Substitutions in a minibinder against a pyrroline-5-carboxylate reductase domain

The starting design was a 63-residue minibinder that laid two helices and the loop between them against its target, the pyrroline-5-carboxylate reductase catalytic N-terminal domain-containing protein from Actinomycetota. Every structure and binding effect described here was computed, and none was measured.

Target sequence: MNISVLGTGMVGRTIAGRLHELGHTVAIGTRDPQATLARVDPDQMGNPPFTTWHAAHPGVELTTFADAAARASLLVNASSGGATLDVLDLAGADNLRGKVLLDVANPLDFSAGFPPTLSVKDTDSLAEQVQRAYPEVKVVKSLNTLTASLMVDPGSLGESSTVFVSGDDAGAKAEVVELLKSFGHDDVIDLGPLETARGTEMLLPLWLRVMGALGTGQFNFKVVR

Starting design: MKKIKMTRKEFLELMREVFSLFIMEAEGDRGSDDEEKRKKLFLDFAEWFEKNGRVELEEVEDD

Here is the predicted structure of the unmutated complex.
């Protein structure tokens, strides 16, 4: 399948790399590919620059948001929640039309520092905002509830855990469920229409408290039933 | 209440994990990123986590 990932951060690289390992044709979209490749130093957190990662993944193409969107049959939004609408504007509504968009972002607000608050919650969601802005896109919310390494390799935890899908298009959700299964997810709950993304987008405060108590981000929740 | 003992090096690695996977985004994917904003968020996380996490930093290892 031709899959494009929108964003060059650690989430985008992790998802793109796994999709390529699984045999998909993968492109990563960014605002200015030449500027991205020109950055050669690690960031302030010690994460490698994109070009270091890209040298290890030569089969994954880096291109613009617009070209990435135009060539894809399925898109992954791996940009931050604060940037998502700007990224999709650069991708272009005509390029996005009729396509499945897997959205993994969280609507985080850092204006008061850390911990972030949620910029939208309770009676709306980031996923719903995206769907309203792009009514001809098939938005599916998933994977926003765990770290990137676990998004694409949940088996590394050594036991089953739960992820969710929310969306208004049944065919789009089915495609995303198959993609999640191909990563190794064996417990996928379809929560129903896209409005149910409000619930999963509000998980972050709990996630942070669990991370603090355990001293690791290498965990996920399980719905025991 | 039992706290998790963690070296300063281990704590910084955890912070990178959290910031890299949920909080930070790559430079240049959006037009509003800047280094000073990210640096401030890093320091804010460290302060919050020392005060609010179940982690006790050990003052021992620079090796």
């Amino acid at each position: 399948m031709n899959i494009s990932v929108l964003g060059t951060g650690m989430v985008g690289r992790t998802i793109a790399g796994r999709l390529h390992e699984l045999g998909h044709t993968v492109a990563i979209g960014t605002r200015d590919p030449q500027a991205t490749l020109a950055r050669v130093d690690p960031d302030q957190m010690g994460n490698p620059p994109f070009t270091t990662w890209h040298a290890a993944h030569p089969g994954v193409e880096l291109t613009t948001f617009a070209d990435a969107a135009a060539r894809a049959s399925l898109l992954v939004n791996a940009s931050s929640g604060g940037a998502t609408l700007d990224v999709l504007d650069l991708a272009g509504a005509d390029n996005l039309r009729g396509k499945v968009l897997l959205d993994v972002a969280n609507p985080l607000d850092f204006s008061a520092g850390f911990p972030p608050t949620l910029s939208v919650k309770d009676t709306d969601s980031l996923a719903e905002q995206v769907q309203r802005a792009y009514p001809e896109v098939k938005v599916v919310k998933s994977l926003n509830t765990l770290t990137a390494s676990l998004m694409v390799d949940p088996g590394s935890l050594g036991e089953s855990s739960t992820v969710f899908v929310s969306g208004d298009d049944a065919g789009a959700k089915a495609e995303v469920v198959e993609l999640l299964k191909s990563f190794g997810h064996d417990d996928v709950i379809d929560l129903g229409p896209l409005e149910t993304a409000r619930g999963t987008e509000m998980l972050l405060p709990l996630w942070l408290r669990v991370m603090g108590a355990l001293g690791t981000g290498q965990f996920n929740f399980k719905v025991v039933r | 209440m039992k706290k998790i003992k963690m070296t300063r090096k281990e704590f910084l690695e955890l912070m990178r994990e959290v910031f890299s996977l949920f909080i930070m985004e790559a430079e240049g994917d959006r037009g509003s990123d800047d280094e000073e904003k990210r640096k401030k968020l890093f320091l804010d996380f460290a302060e919050w986590f020392e005060k609010n996490g179940r982690v006790e930093l050990e003052e021992v290892e620079d090796d």

The binder's first helix ran past target Met45, Trp207 and Met211, its central loop reached target Thr8, Arg39 and Ser80, and its second helix rested against target Phe110, Phe114 and Met211. Each trial was built on and compared with the template, meaning the best design up to that point.

Trial 1. Arg16→Lys was paired with Gly53→Ala. Binder Arg16 had lain against target Met45 and Gly46, hydrogen bonding to the Met45 backbone, while Gly53 had grazed target Gly212. With both substitutions in place, the binder was predicted to match the template, which was kept. Lys16 lost the hydrogen bond but added contact with target Asn47, and Ala53 settled on target Gly212. Small gains may have offset a small loss.

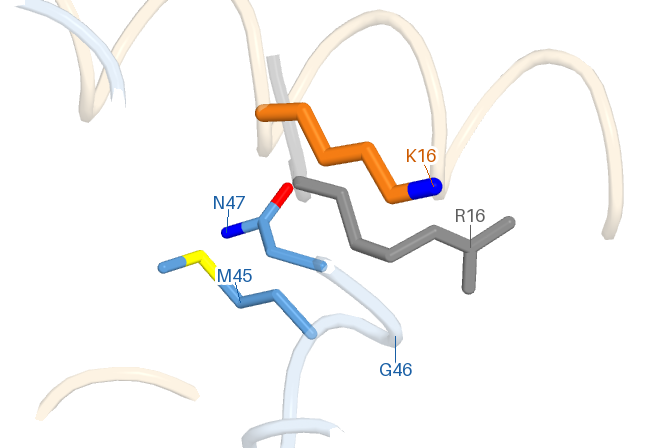
Arg16→Lys beside target Met45, Gly46 and Asn47, with the old side chain in gray, the new one in orange and target residues in blue. Each close-up shows one of several predicted models, with close polar atoms joined by dashes; the discussion ignores those that don't recur across predictions.

Trial 2. Asp29→Met replaced a binder loop residue that had touched target Gly7, Thr8 and Phe65 and hydrogen bonded to Thr8 and Thr30. Predicted affinity was roughly retained, and the template stood. Met29 lay against target Arg31, Ala83 and Val87 instead, while neighbouring loop residues lost contacts. The new nonpolar packing perhaps made up for the missing hydrogen bonds.

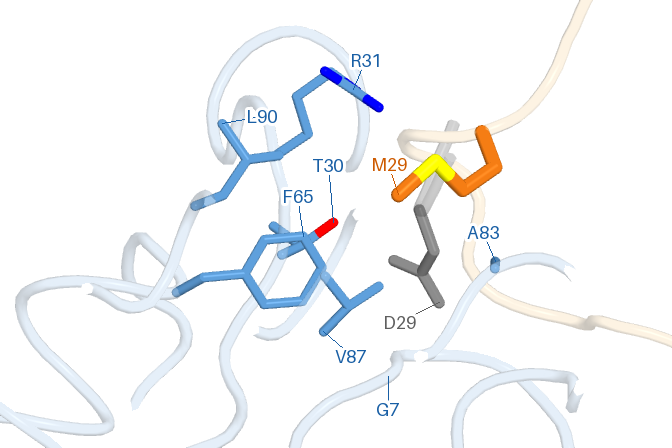
Asp29→Met among target residues including Thr30, Arg31, Phe65, Ala83 and Val87.

Trial 3. Glu27→Asp came with Arg54→Lys. Binder Glu27 had touched target Arg39 and bonded to it through its own backbone, and Arg54 had touched target Ala213 and made a backbone-to-backbone hydrogen bond with Gly212. The pair tended to leave modelled binding alone and was not adopted. Both new residues preserved these contacts, probably because the charges were unchanged and backbone bonds do not require a particular side chain.

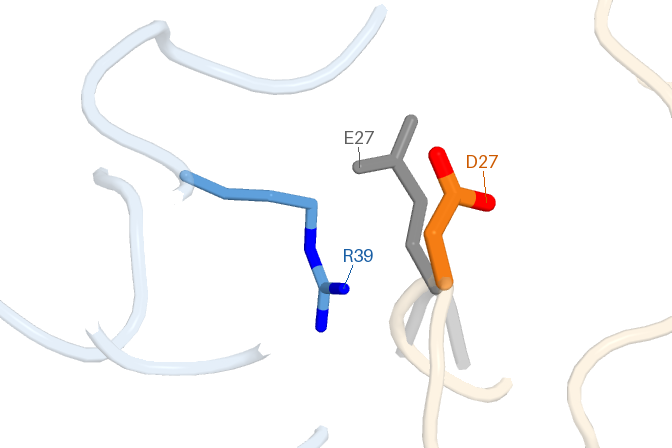
Glu27→Asp next to target Arg39.

Trial 4. Gly28→Leu added a branched side chain where the binder loop had only brushed target Thr30, Arg31 and Arg39. The variant was predicted to be about as effective a binder as the template and was set aside. Leu28 found no lasting partner, and binder Ala26 and Glu27 lost their contacts with target Thr8 and Arg39. Those contacts apparently contributed little.

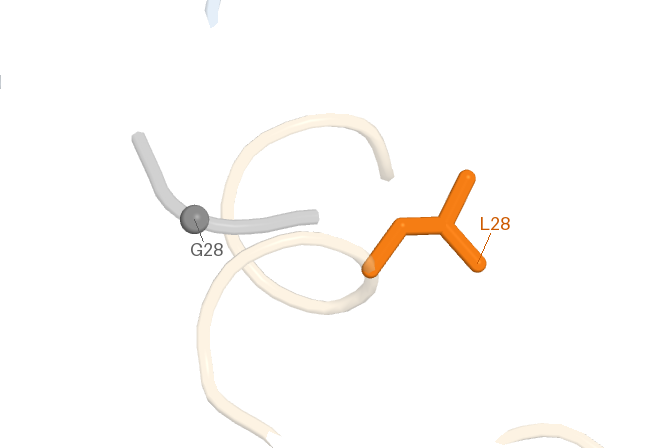
Gly28→Leu, with the old binder overlaid on the new pose and no target residue near enough to draw.

Trial 5. Arg16→Gln and Gly28→Ala altered the binder's hydrogen bond donor to target Met45 and the glycine near target Arg39. In the prediction, this binder held the target much as the template did, so nothing was carried forward. Gln16 kept the bond to the Met45 backbone and added one to target Asn47, while Ala28 made only glancing contact. A neutral donor seemed able to stand in for arginine at position 16.

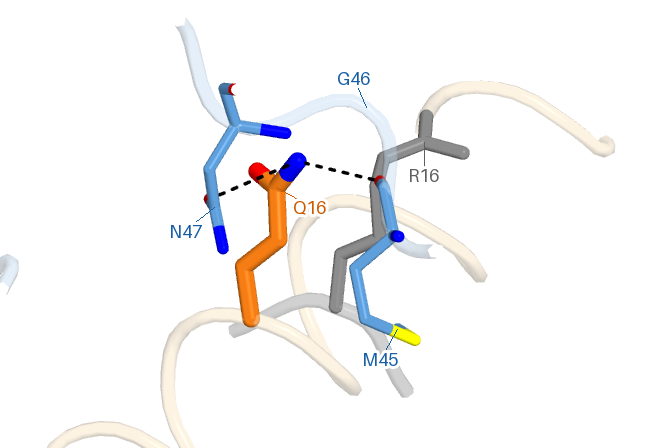
Arg16→Gln beside target Met45, Gly46 and Asn47.

Trial 6. Met24→Leu and Ala26→Gln both fell in the binder's central loop, where Met24 had lacked a steady partner and Ala26 had touched target Thr8. The computed effect on binding was neutral, and the template remained. Leu24 just reached target Ser80, and Gln26 stayed on Thr8. Neither side chain added much, which plausibly explained the tie.

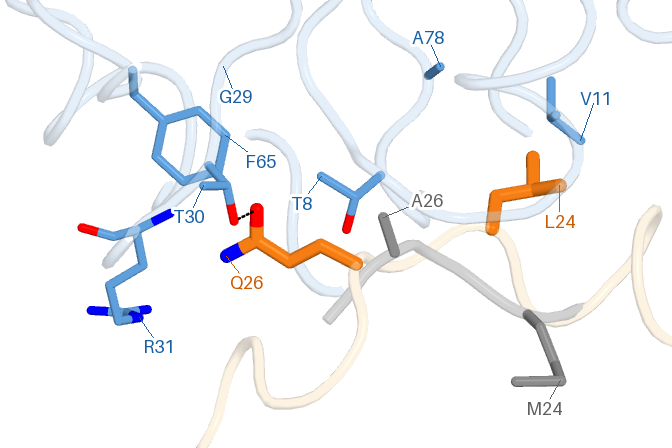
Met24→Leu and Ala26→Gln near target residues including Thr8, Val11 and Ala78, with the old binder overlaid on the new pose.

Trial 7. Ala26→Met, Glu27→Ser, Phe49→Trp and Gly53→Pro were made together. The old binder residues had touched target Thr8, Arg39, Met211 and, faintly, Gly212, respectively. With all four in place, the binder was expected to perform on a par with the template, and they were dropped. Met26, Ser27 and Pro53 made little or no contact, and Trp49 lay on target Gly212 and Gly215. Binder Asn52 gained a hydrogen bond to the Gly212 backbone as Arg54 lost its own, so contacts seem mostly to have been traded.

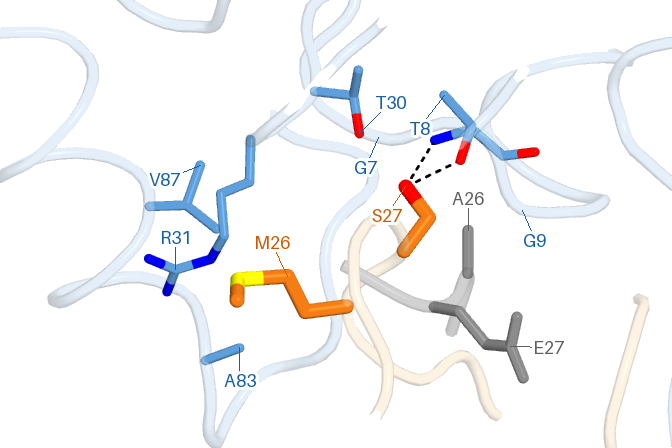
Ala26→Met and Glu27→Ser near target residues including Thr8, Gly9 and Arg31, with the old binder overlaid on the new pose.

Trial 8. Phe49→Val shrank a residue in the binder's second helix that had rested on target Met211. Predicted affinity improved, and the variant became the template. Val49 hardly reached Met211, but in the first helix binder Met15 gained contact with target Met45 and Leu21 with target Leu146, while a few contacts elsewhere disappeared. Removing the ring may have let the helices settle differently, although the contacts did not clearly explain the gain.

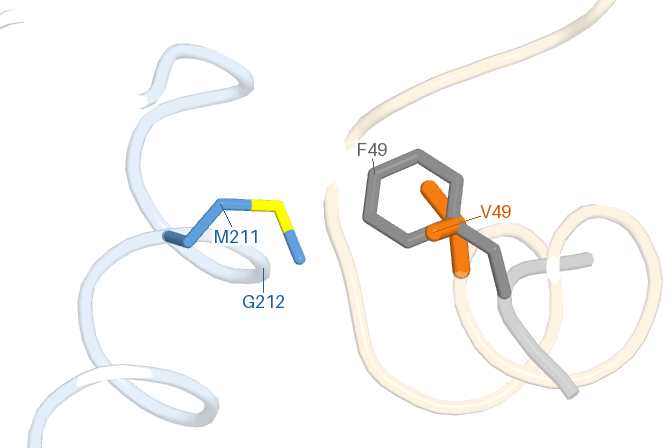
Phe49→Val beside target Met211 and Gly212.

Trial 9. Leu21→Phe, Gly28→Glu, Glu35→Pro and Arg38→Thr were combined. Binder Leu21 had lain against target Thr145, Leu146 and Trp207, with a backbone hydrogen bond to Asn106. Gly28 had bonded through its backbone to target Arg31, Glu35 had had no regular partner, and Arg38 had touched target Gln44. The set improved modelled binding, and all four entered the template. Phe21 lay on target Thr147 and Ala148, and Pro35 took over from position 38 on Gln44. Glu28 kept the backbone bond and added a hydrogen bond to target Thr8 and a salt bridge to target Arg39. The charge pair and the larger ring were plausible contributors, but no substitution was isolated.

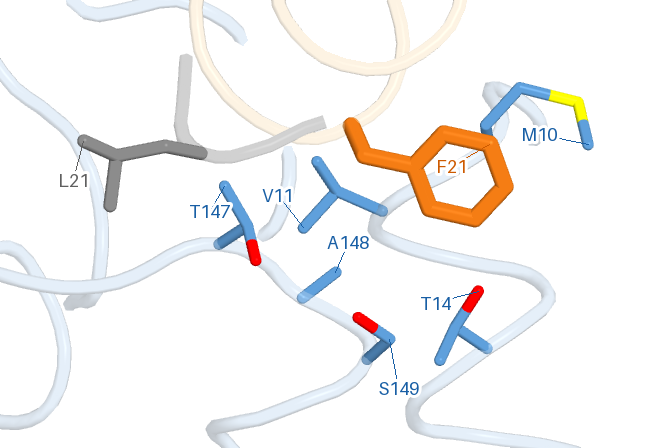
Leu21→Phe among target residues including Met10, Thr147 and Ala148, with the old binder overlaid on the new pose.

Trial 10. Leu14→Ile, Phe22→Asp, Ile23→Leu and Gly31→Ala were introduced at once. Binder Leu14 had touched target Gly215 and Thr216, Phe22 had covered target Leu204 and Trp207, Ile23 had met target Phe110, and Gly31 had skimmed target Arg31. The variant was predicted to be a far weaker binder and was discarded. It could not be placed reliably on the target, so no new contacts could be read. Asp22 was the likeliest cause, since burying a charge against hydrophobic residues is costly, though the other three could not be cleared.

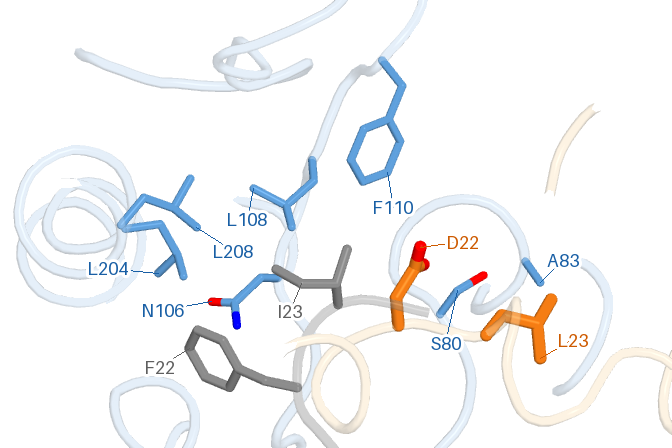
Phe22→Asp and Ile23→Leu near target residues including Leu108, Phe110, Leu204 and Leu208, with the variant overlaid on the earlier design's pose.

Trial 11. Phe21→Leu was paired with Leu41→Trp. Binder Phe21 had sat on target Thr147 and Ala148, and Leu41 on target Phe110 and Phe114. This binder was predicted to hold the target more loosely, and the template was kept. Leu21 touched target Met10 and Ala148, bonding backbone to backbone with the latter, but left Thr147. Trp41 reached the same two rings as before. Leucine may have filled its site less well, or tryptophan may have crowded its own.

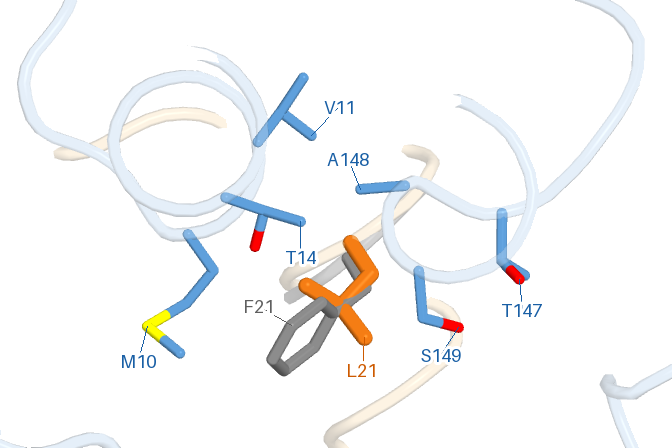
Phe21→Leu near target Met10, Thr147 and Ala148.

Trial 12. Phe21→Leu and Glu28→Gly restored two starting residues, removing the binder's ring on target Thr147 and its carboxylate at target Thr8 and Arg39. The computed effect on binding was strongly negative, so neither was retained. Leu21 again lay on target Met10 and Ala148, and Gly28 only grazed target Arg31 and Arg39. The steeper drop than in trial 11 suggested that Glu28 mattered, although the two variants also differed at position 41.

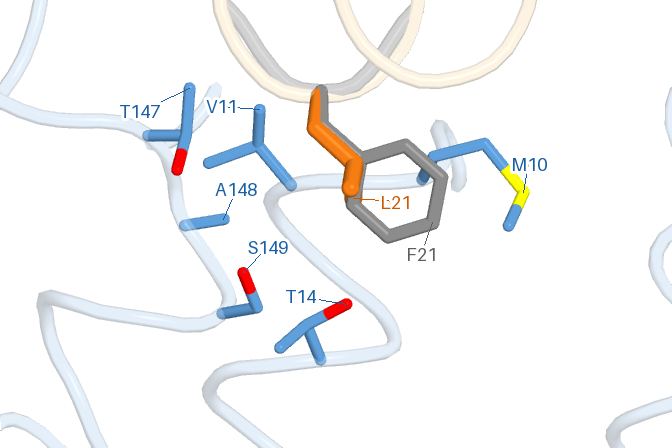
Phe21→Leu with target residues including Met10, Val11, Thr147 and Ala148.

Trial 13. Ile4→Val, Arg30→Tyr, Phe42→Trp and Arg54→Met were made together. The old binder residues had touched target Leu214, Ala83, Met45 and Ala213, respectively, and Arg54 had also bonded to the backbone of target Gly212. With these in place, the binder was predicted to fall far short of the template, which stood. Val4 shifted to target Gly215, Tyr30 and Trp42 kept their partners, and Met54 touched Gly212 without the bond. Binder Arg16 and Ser20 also lost hold of target Asn47. The damage may have been spread over several sites.

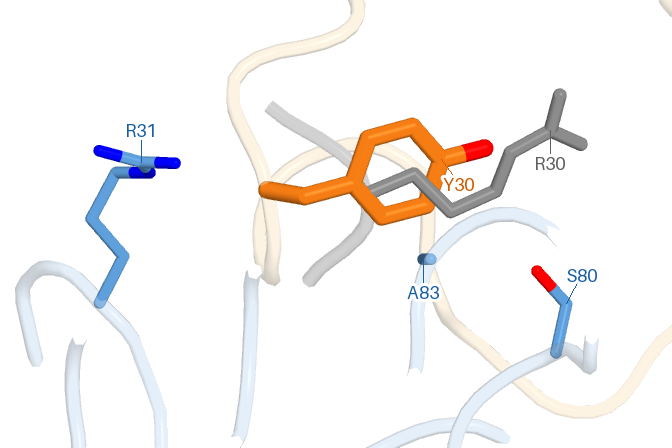
Arg30→Tyr beside target Arg31, Ser80 and Ala83.

Trial 14. Arg30→Ser came with Gly53→Ala, at binder positions that had touched target Ala83 and, lightly, Gly212. Predicted affinity diminished, and the pair was dropped. Ser30 bonded through its backbone to target Arg31 but no longer reached Ala83, while Ala53 rested on Gly212. Because Gly53→Ala had been part of a neutral pair in trial 1, the loss of arginine was the likelier cause, though the template had changed since then.

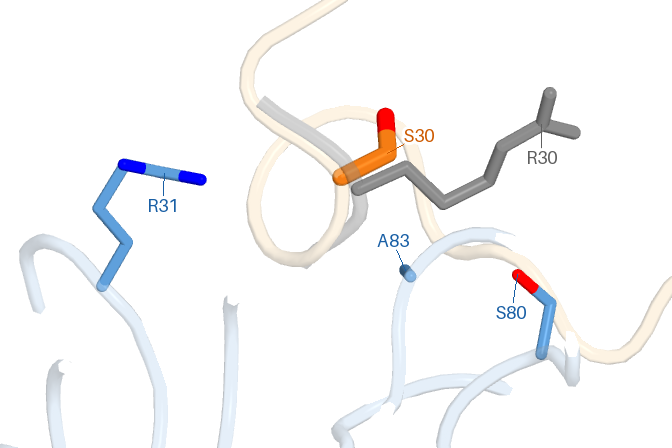
Arg30→Ser beside target Arg31, Ser80 and Ala83.

Trial 15. Phe22→Leu was paired with Val55→Ile. Binder Phe22 had covered target Leu204 and Trp207, and Val55 had scarcely reached target Gly212 and Gly215. The pair greatly improved modelled binding, and both joined the template. Leu22 nestled against target Leu108 and Leu208, and Ile55 packed against Gly215. Binder Phe19 gained target Phe110 and Phe114, while Ile23 lost Phe110 and Glu28 lost its bond to target Thr8. A smaller but still hydrophobic residue at 22 may have let the helix seat better, though the longer Ile55 could share the credit.

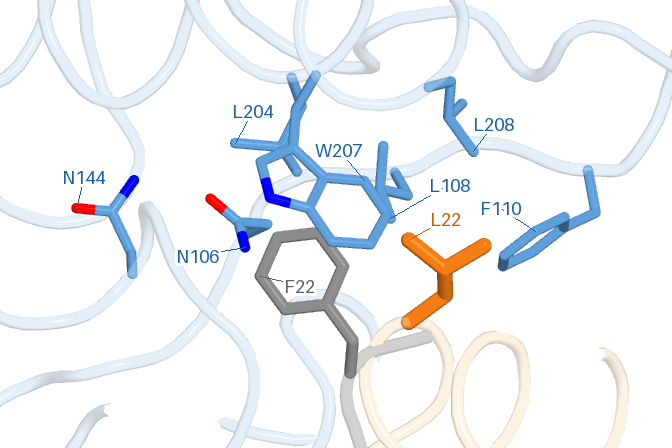
Phe22→Leu among target residues including Leu108, Leu204, Trp207 and Leu208.

Trial 16. Glu28→Gln and Phe45→Tyr were made together. Binder Glu28 had touched target Thr36 and formed a salt bridge with Arg39, and Phe45 had lain against target Phe114 and Leu208. The variant was predicted to be a much weaker binder and was not kept. Gln28 lost the salt bridge and only brushed target Thr8, Arg13 and Phe50, while Tyr45 kept Phe114 but traded Leu208 for Met211. Losing the charge fitted the result of trial 12, although a hydroxyl in a nonpolar site may also have hurt.

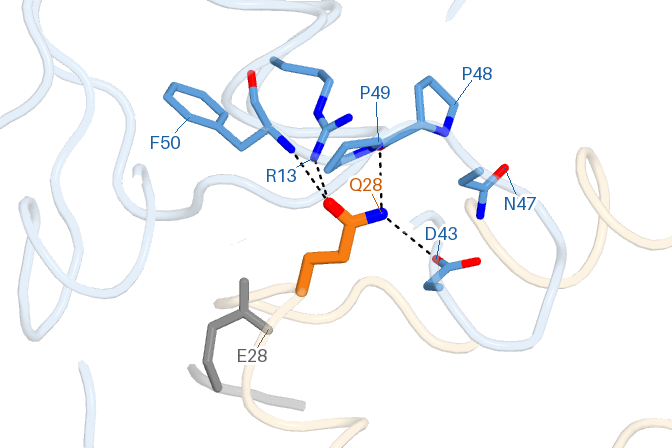
Glu28→Gln near target residues including Arg13, Asn47 and Phe50, with the old binder overlaid on the new pose.

The best design overall came from trial 15 and carried Leu21→Phe, Phe22→Leu, Gly28→Glu, Glu35→Pro, Arg38→Thr, Phe49→Val and Val55→Ile. It was predicted to bind far better than the starting design, with a confidently modelled interface.

Final design: MKKIKMTRKEFLELMREVFSFLIMEAEEDRGSDDPEKTKKLFLDFAEWVEKNGRIELEEVEDD

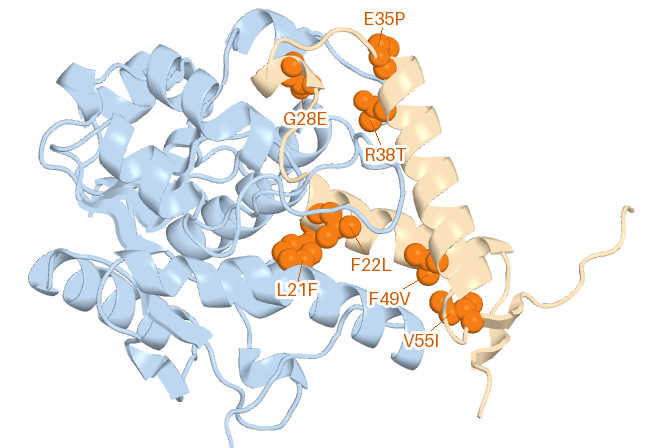
The final complex, with the target in pale blue, the binder in pale orange and side chains that differ from the start as orange spheres.

The predictions favored a hydrophobic core with carefully sized side chains. In the final model, binder Phe21 sat among target Leu146, Thr147, Met151, Leu204 and Trp207, and Leu22 met target Leu108 and Leu208. Binder Phe19, Leu41, Phe45 and Trp48 gathered around target Phe114, with the first two also reaching Phe110. Valine was preferred to phenylalanine at binder position 49, beside target Met211, the only gain traced to a single substitution. Isoleucine at 55, against target Gly215, accompanied the large gain.

At the polar edge, the predictions favored an acidic residue at binder position 28 to pair with target Arg39. Positions 16, 24, 26, 27 and 29 tolerated changes on the starting design. The changes to avoid, all inferred from combined substitutions, were a charge at 22, loss of the charge at 28, loss of the ring at 21 and replacement of Arg30, and possibly larger or more polar side chains at 41, 42 and 45.